Mutating a nanobody against a Tardiphaga DUF1488 protein

The target, a DUF1488 domain-containing protein from an unclassified Tardiphaga: MWKWTIKFDKAFEIPTYRVKANGLIVGTIRKLGTEWSWEVAFPGQTMPDECRGTRPTRDECQEAIRETVQALTKGMSRDEAIGMIVSGIYLT

The starting nanobody: QVQLVESGGGLVQVGGSLRLSCVVSGSFFSAGEVGWYRQAPGKRREMVADIDSLGLADYAGSVKGRFTISRDNAKKTSYLQMNNVKPEDTGVYYCRLDVGAEYWGQGTQVTVSS

Modelled complex:
Amino acid sequence: MWKWTIKFDKAFEIPTYRVKANGLIVGTIRKLGTEWSWEVAFPGQTMPDECRGTRPTRDECQEAIRETVQALTKGMSRDEAIGMIVSGIYLT
Amino acid sequence: QVQLVESGGGLVQVGGSLRLSCVVSGSFFSAGEVGWYRQAPGKRREMVADIDSLGLADYAGSVKGRFTISRDNAKKTSYLQMNNVKPEDTGVYYCRLDVGAEYWGQGTQVTVSS
Repeated sequence: MWKWTIKFDKAFEIPTYRVKANGLIVGTIRKLGTEWSWEVAFPGQTMPDECRGTRPTRDECQEAIRETVQALTKGMSRDEAIGMIVSGIYLT
Repeated sequence: QVQLVESGGGLVQVGGSLRLSCVVSGSFFSAGEVGWYRQAPGKRREMVADIDSLGLADYAGSVKGRFTISRDNAKKTSYLQMNNVKPEDTGVYYCRLDVGAEYWGQGTQVTVSS
């Protein structure tokens, strides 16, 4: 359903990657010493604690983000999922 | 529905400059990734530049250092500044918005003459 890609963000000294579902940035991965942090963040929305965590590898963080987004969009069509993901933009 | 309209194409001399614009109608521009692609006669459409919702840009190697992509979310517009143009930059330039679904403009012709 989604095309998952990651993109290195050169703006930060800490290795930082943006995770995209198609062209939507839905998550961030950062290196924390020997571990990696992951976070699902939808534009303009406050996400619950279950949408963040740490894993030993970058690949595991990608998987955690993918699983979290899929859980949050379970039972939705592609258009419904897009609408939910971007809904916070209308509040600004 | 989302619609994309490119403008700013035309004739430009080798070494010259040209700025393309892509105005997006409809919702979700600020959340999406904007890309510029080009197609010369007899060739495949190729990526030129893209810019994500955080403003992070990437470029094809052939245009890096000469072209600059930008976006203005308030105007729902992306710009492609083309400097020091070369004959190989000739082609139809297309704007693309990817906001989970993909949308394309109709294209604008750029012709580089010596």

The site spans target strands (Lys7, Arg18, Lys20, Leu24, Ile25), a helix (Arg78, Asp79, Ile82, Val86) and loops (Asn22, Gly23, Ile89, Tyr90). Both chains are numbered sequentially, with no antibody numbering scheme, and mutations are always in the nanobody. Every structure and binding effect here is a prediction, not an experimental finding.

1. The first design changes phenylalanine 28 to tyrosine in CDR1 and alanine 101 to glutamine in CDR3. Neither has contacts to compare, since the model cannot place the starting nanobody reliably. The pair scores above the start and is kept. Tyr28 lies against Ile82 and Val86 on the target helix, while Gln101 grazes Asp79 and Ile82. Either could be responsible.

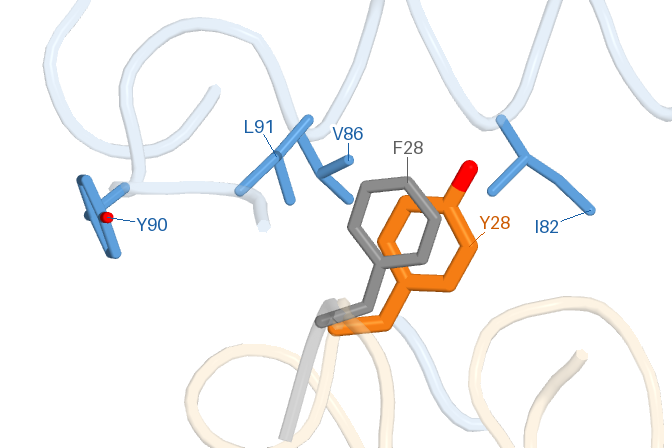
Phenylalanine 28 to tyrosine near target Ile82, Val86 and Tyr90, with the old side chain gray, the new one orange and target residues blue. Here and below, any dashes link polar atoms that lie close in one sampled model; the description keeps to bonds found in a majority of the models.

2. Next comes valine 99 to aspartate, at a CDR3 position resting on target Leu24. The design is far less likely to bind, by the model, and has no reliable pose. A charge in place of a hydrophobic contact, right beside the nanobody's Asp98, may be more than this interface tolerates.

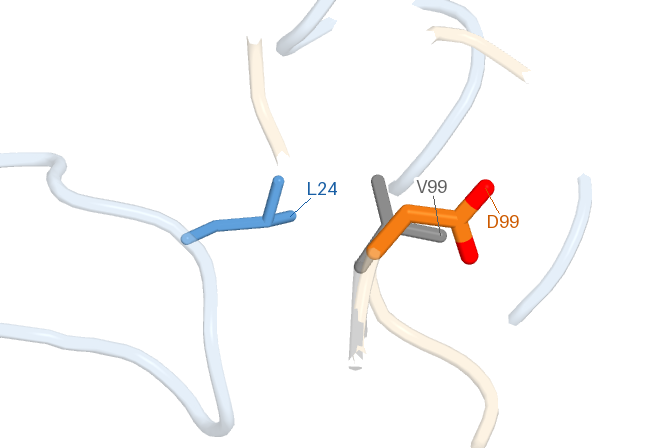
Valine 99 to aspartate by target Leu24, overlaid on the earlier pose.

3. Aspartate 52 to leucine is paired with valine 99 to threonine. Asp52, in CDR2, forms a salt bridge with target Lys7 and touches Ile25; Val99 contacts Leu24. The result scores far below the best design so far, with no dependable placement. Losing the charge pair is a plausible cause, though the threonine may contribute.

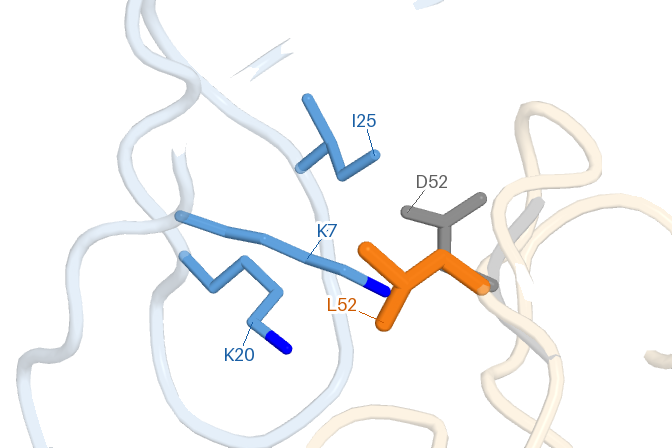
Aspartate 52 to leucine near target Lys7, Lys20 and Ile25, overlaid on the earlier pose.

4. Aspartate 98 to alanine removes a CDR3 side chain that sits against target Asn22 and Gly23 and hydrogen bonds to the Gly23 backbone. This is computed to be favorable and carries forward. Ala98 only brushes those residues, but the nanobody's Asp52 gains a salt bridge with target Lys20. A small, neutral residue may let the loops settle better.

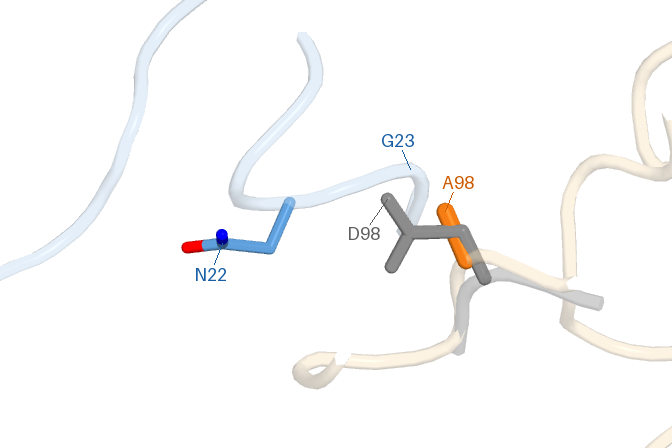
Aspartate 98 to alanine beside target Asn22 and Gly23.

5. Serine 30 to lysine lengthens a CDR1 residue with no consistent target contact. By the model, the nanobody is now more likely to bind, so the lysine stays. Lys30 lies along target Ile89 and Tyr90, hydrogen bonding to the Ile89 backbone and, through its own backbone, to Tyr90. Its reach probably gives CDR1 an extra anchor.

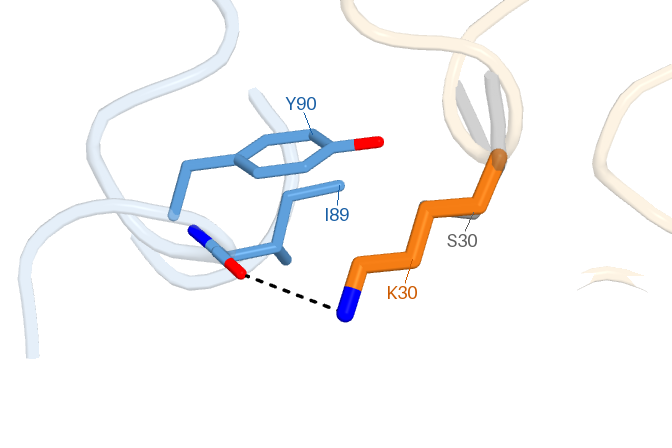
Serine 30 to lysine with target Ile89 and Tyr90.

6. This design combines tyrosine 28 to arginine with glycine 100 to leucine. Tyr28 covers target Ile82, Val86 and Tyr90, and the backbone of Gly100, in CDR3, hydrogen bonds to Asn22 and Arg78. It scores below the best design so far. Arg28 pairs with target Asp79 but leaves Val86 and Tyr90, while Leu100 reaches Trp2, Ala21, Leu24, Ala81 and Ile82. The new contacts may not repay the lost aromatic packing, but the mutations are not separated here.

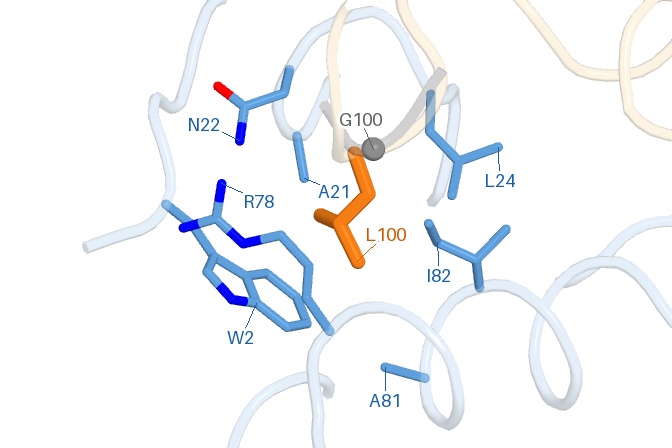
Glycine 100 to leucine among target Trp2, Ala21, Leu24, Ala81 and Ile82.

7. Tyrosine 28 to asparagine comes with leucine 56 to valine. Tyr28 spans the same hydrophobic patch, and Leu56, in CDR2, touches target Lys7 and Asp9. The combination is computed to be unfavorable. Asn28 hydrogen bonds to Tyr90 but loses Ile82, and Val56 loses Asp9. Both smaller side chains cover less of the target, which may explain the drop.

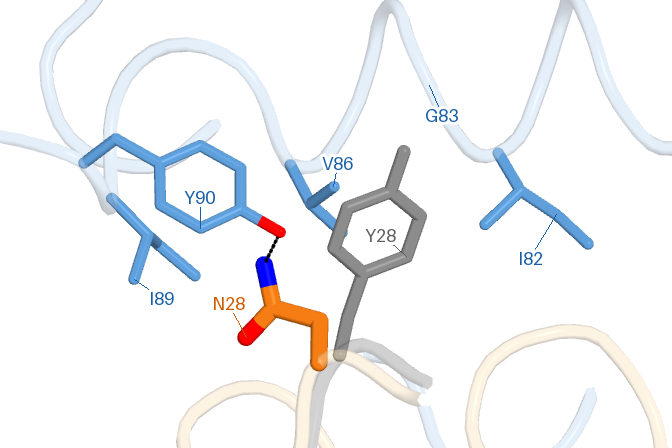
Tyrosine 28 to asparagine near target Ile82, Val86 and Tyr90.

8. Leucine 54 to phenylalanine enlarges a CDR2 residue lying on target Arg18 and Ile25. The design scores about level with the best so far and is not adopted. The ring touches the same partners, while the nanobody's salt bridges from Asp50 to target Lys7 and from Asp52 to Lys20 disappear. Extra bulk seems to buy nothing.

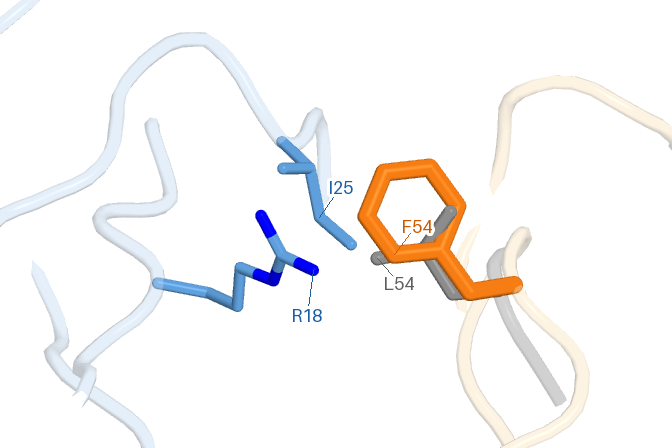
Leucine 54 to phenylalanine against target Arg18 and Ile25.

9. Glycine 100 to leucine now appears alone, at the position whose backbone bonds to target Asn22 and Arg78. The model rates it less likely to bind. Leu100 keeps those bonds and again fills the space around Trp2 and Leu24, but the nanobody's Gln101 loses Arg78 and its Asp50 loses Lys7. A side chain here may nudge the rest of the interface out of position.

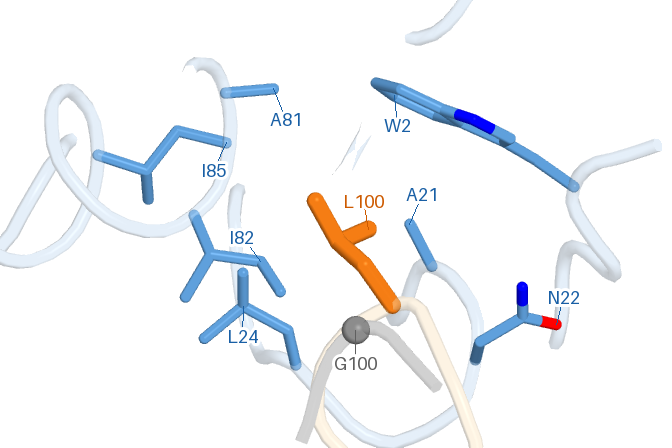
Glycine 100 to leucine near target Trp2, Asn22, Leu24 and Ile82.

10. Glycine 100 to methionine puts a more flexible side chain at the same backbone contact. This too scores below the best design so far. Met100 touches target Trp2, Ala21, Leu24, Ile82 and Ile85, and the nanobody's Arg96 gains a hydrogen bond to Asn22, though the Asp50 salt bridge goes again. The added contacts do not explain the result; the loop may simply need glycine's compactness or backbone freedom.

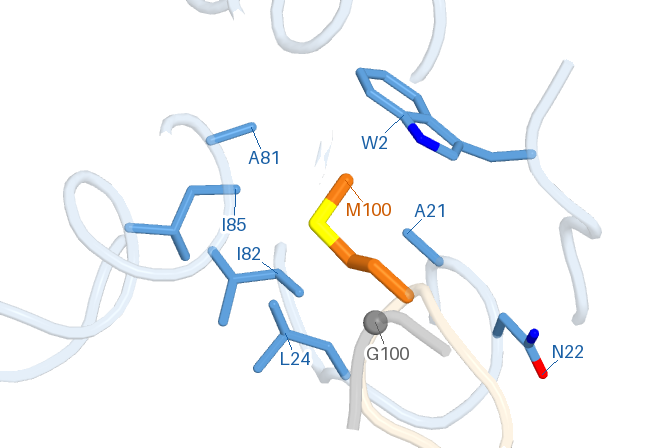
Glycine 100 to methionine among target Trp2, Ala21, Leu24, Ile82 and Ile85.

11. Aspartate 52 to tryptophan replaces the residue that pairs with target Lys20 and touches Ile25. The mutation is computed to be strongly unfavorable, and the model no longer settles on a pose. Together with design 3, this suggests that the lysine-bearing strands want a small acid here.

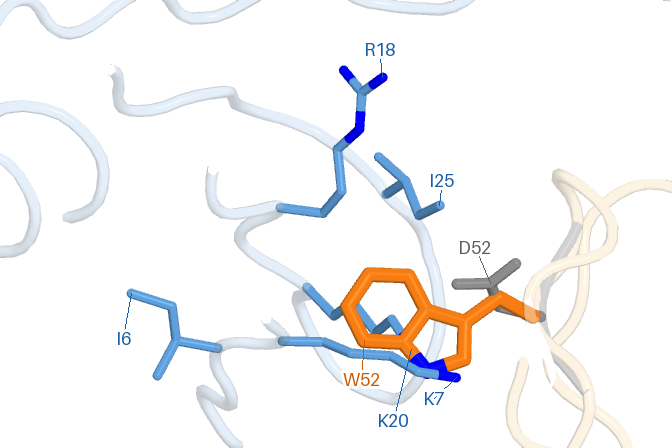
Aspartate 52 to tryptophan near target Lys7, Arg18, Lys20 and Ile25, overlaid on the earlier pose.

12. Valine 99 to aspartate returns, now with Ala98 and Lys30 in the nanobody and with Val99 making a backbone hydrogen bond to target Asn22. It scores above the best design so far and replaces it. Asp99 only skims Asn22, Leu24 and Ile82, so its contacts offer little explanation. The contrast with design 2 may reflect the removal of the neighboring charge at 98, or firmer anchoring by CDR1.

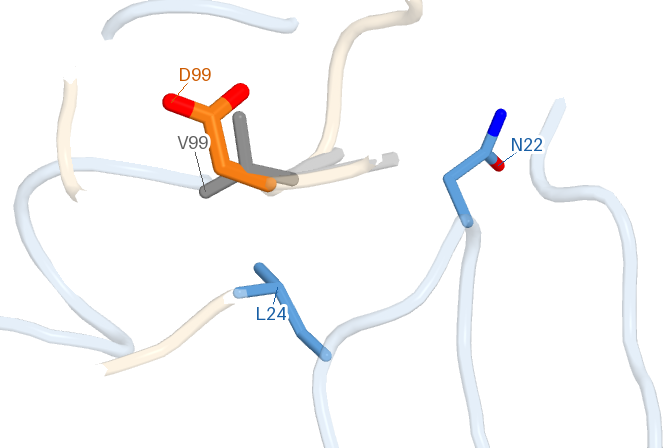
Valine 99 to aspartate beside target Asn22 and Leu24.

13. Tyrosine 28 to phenylalanine is joined by alanine 98 to leucine. Tyr28 rests on target Ile82, Val86 and Tyr90, while Ala98 lightly touches Asn22, Gly23 and Leu24. Binding is much less likely, by the model. Phe28 loses Ile82, Leu98 presses on Asn22 and Gly23, and the nanobody's Phe29 and Lys30 lose their hydrogen bonds to the Ile89–Tyr90 loop. The missing hydroxyl, the added bulk or both could be displacing CDR1.

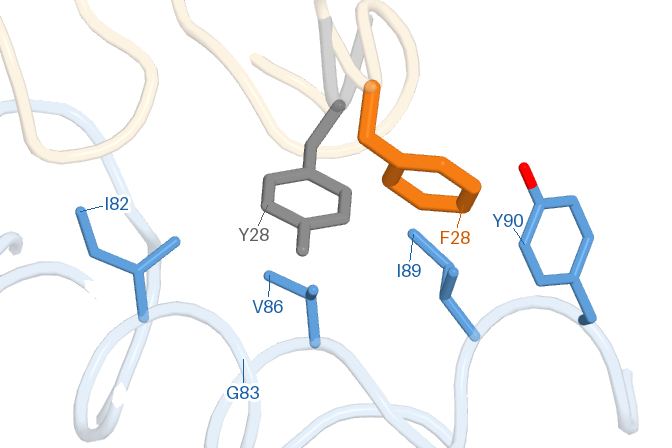
Tyrosine 28 to phenylalanine near target Ile82, Val86, Ile89 and Tyr90.

14. Two CDR2 mutations come together, leucine 54 to isoleucine and alanine 57 to phenylalanine. Leu54 contacts target Arg18 and Ile25, and Ala57 has no lasting partner. The pair is computed to be favorable and is retained. Ile54 keeps both contacts and the Phe57 backbone hydrogen bonds to Lys7, although Asp50 loses its salt bridge to that lysine. Either mutation might improve the loop's shape.

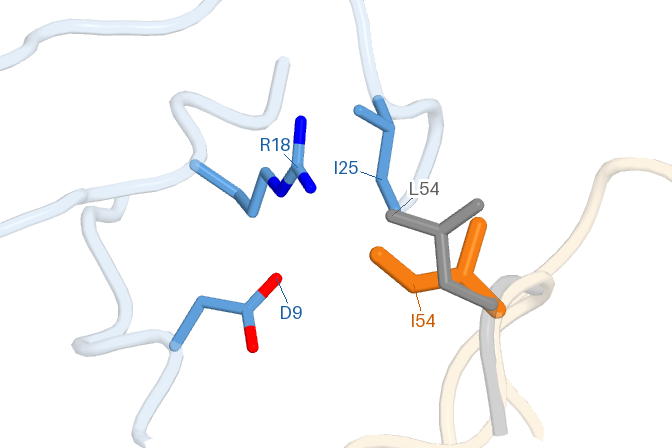
Leucine 54 to isoleucine with target Asp9, Arg18 and Ile25.

15. Glutamate 33 to threonine alters a CDR1 residue that forms a salt bridge with target Lys20 and touches Gly23. The predicted chance of binding hardly moves, and glutamate stays. Thr33 hydrogen bonds to the Gly23 backbone, perhaps offsetting the lost charge pair.

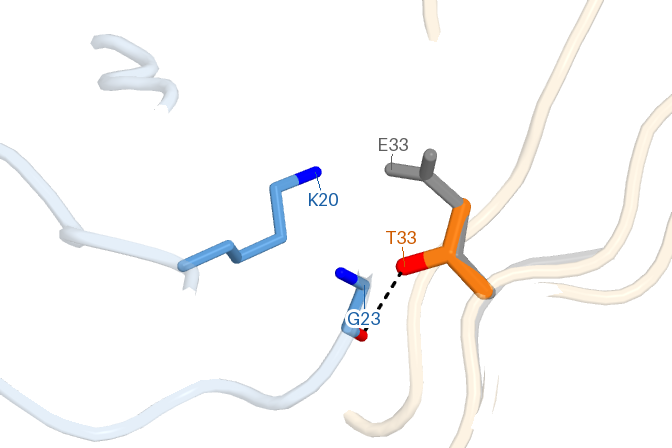
Glutamate 33 to threonine beside target Lys20 and Gly23.

16. Glutamate 33 to glutamine keeps the length of that Lys20 partner but removes its charge. The design scores much the same as the best so far and is set aside. Gln33 hydrogen bonds to target Lys20 and still touches Gly23, so a neutral polar group appears sufficient.

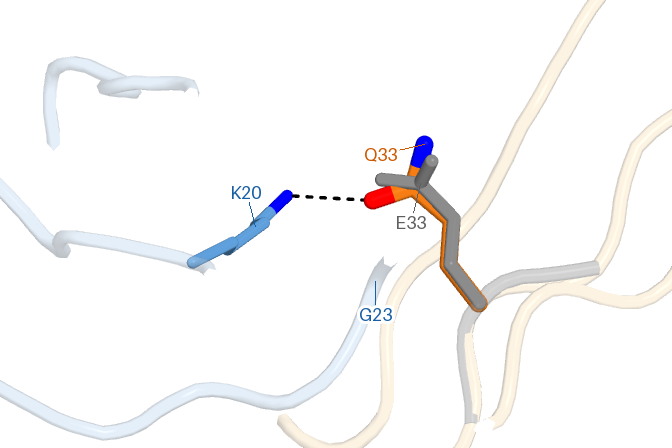
Glutamate 33 to glutamine beside target Lys20 and Gly23.

17. Aspartate 58 to tryptophan swaps out a CDR2 residue that forms a salt bridge with target Lys7. The change is computed to be roughly neutral and is not kept. Trp58 makes only glancing contact with Lys7, suggesting that this salt bridge is dispensable.

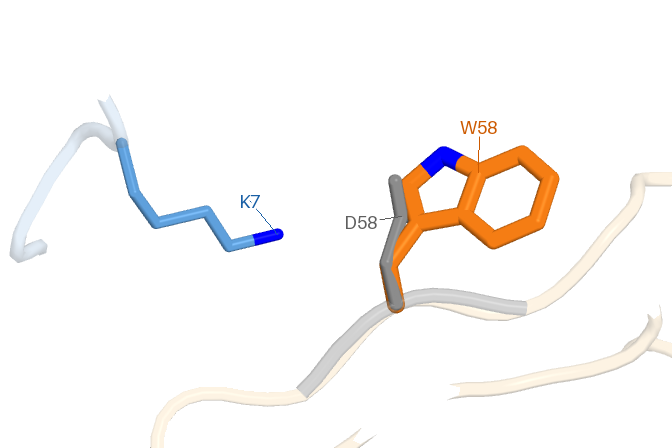
Aspartate 58 to tryptophan near target Lys7.

The best overall is design 14, carrying Tyr28, Lys30, Ile54, Phe57, Ala98, Asp99 and Gln101. It has a confidently modelled interface and is far more likely to bind than the start, by the model.

Its sequence: QVQLVESGGGLVQVGGSLRLSCVVSGSYFKAGEVGWYRQAPGKRREMVADIDSIGLFDYAGSVKGRFTISRDNAKKTSYLQMNNVKPEDTGVYYCRLADGQEYWGQGTQVTVSS

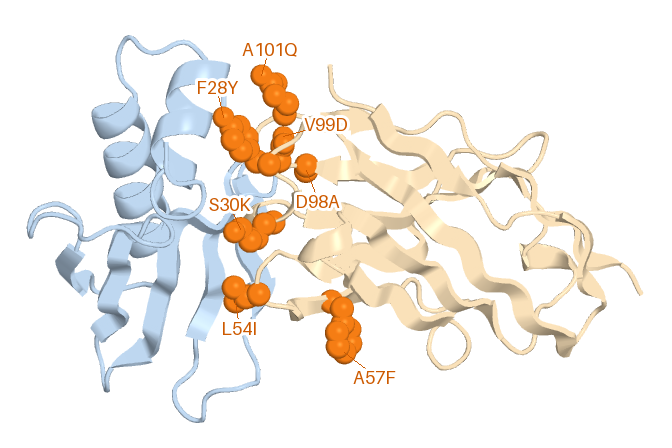
The final complex, with the target pale blue, the nanobody pale orange and side chains that differ from the start as orange spheres.

For this target, the predictions favor a CDR1 that covers Ile82, Val86, Ile89 and Tyr90, using tyrosine at 28 and a long lysine at 30. Every design replacing that tyrosine scores lower, though each also carries another mutation. In CDR2, they favor aspartate at 52 facing target Lys20, a hydrophobic residue at 54 over Arg18 and Ile25, and Leu56 and Phe57 alongside Lys7. The charges at nanobody positions 33 and 58 look optional.

In CDR3, the model prefers alanine at 98 and glycine at 100, whose backbone bonds to target Asn22 and Arg78, with Gln101 reaching Asp79. Aspartate at 99 is favored only in the later background containing Ala98 and Lys30. The things to avoid are a hydrophobic replacement at 52, a large side chain at 100 however many contacts it adds, and possibly bulk at 98.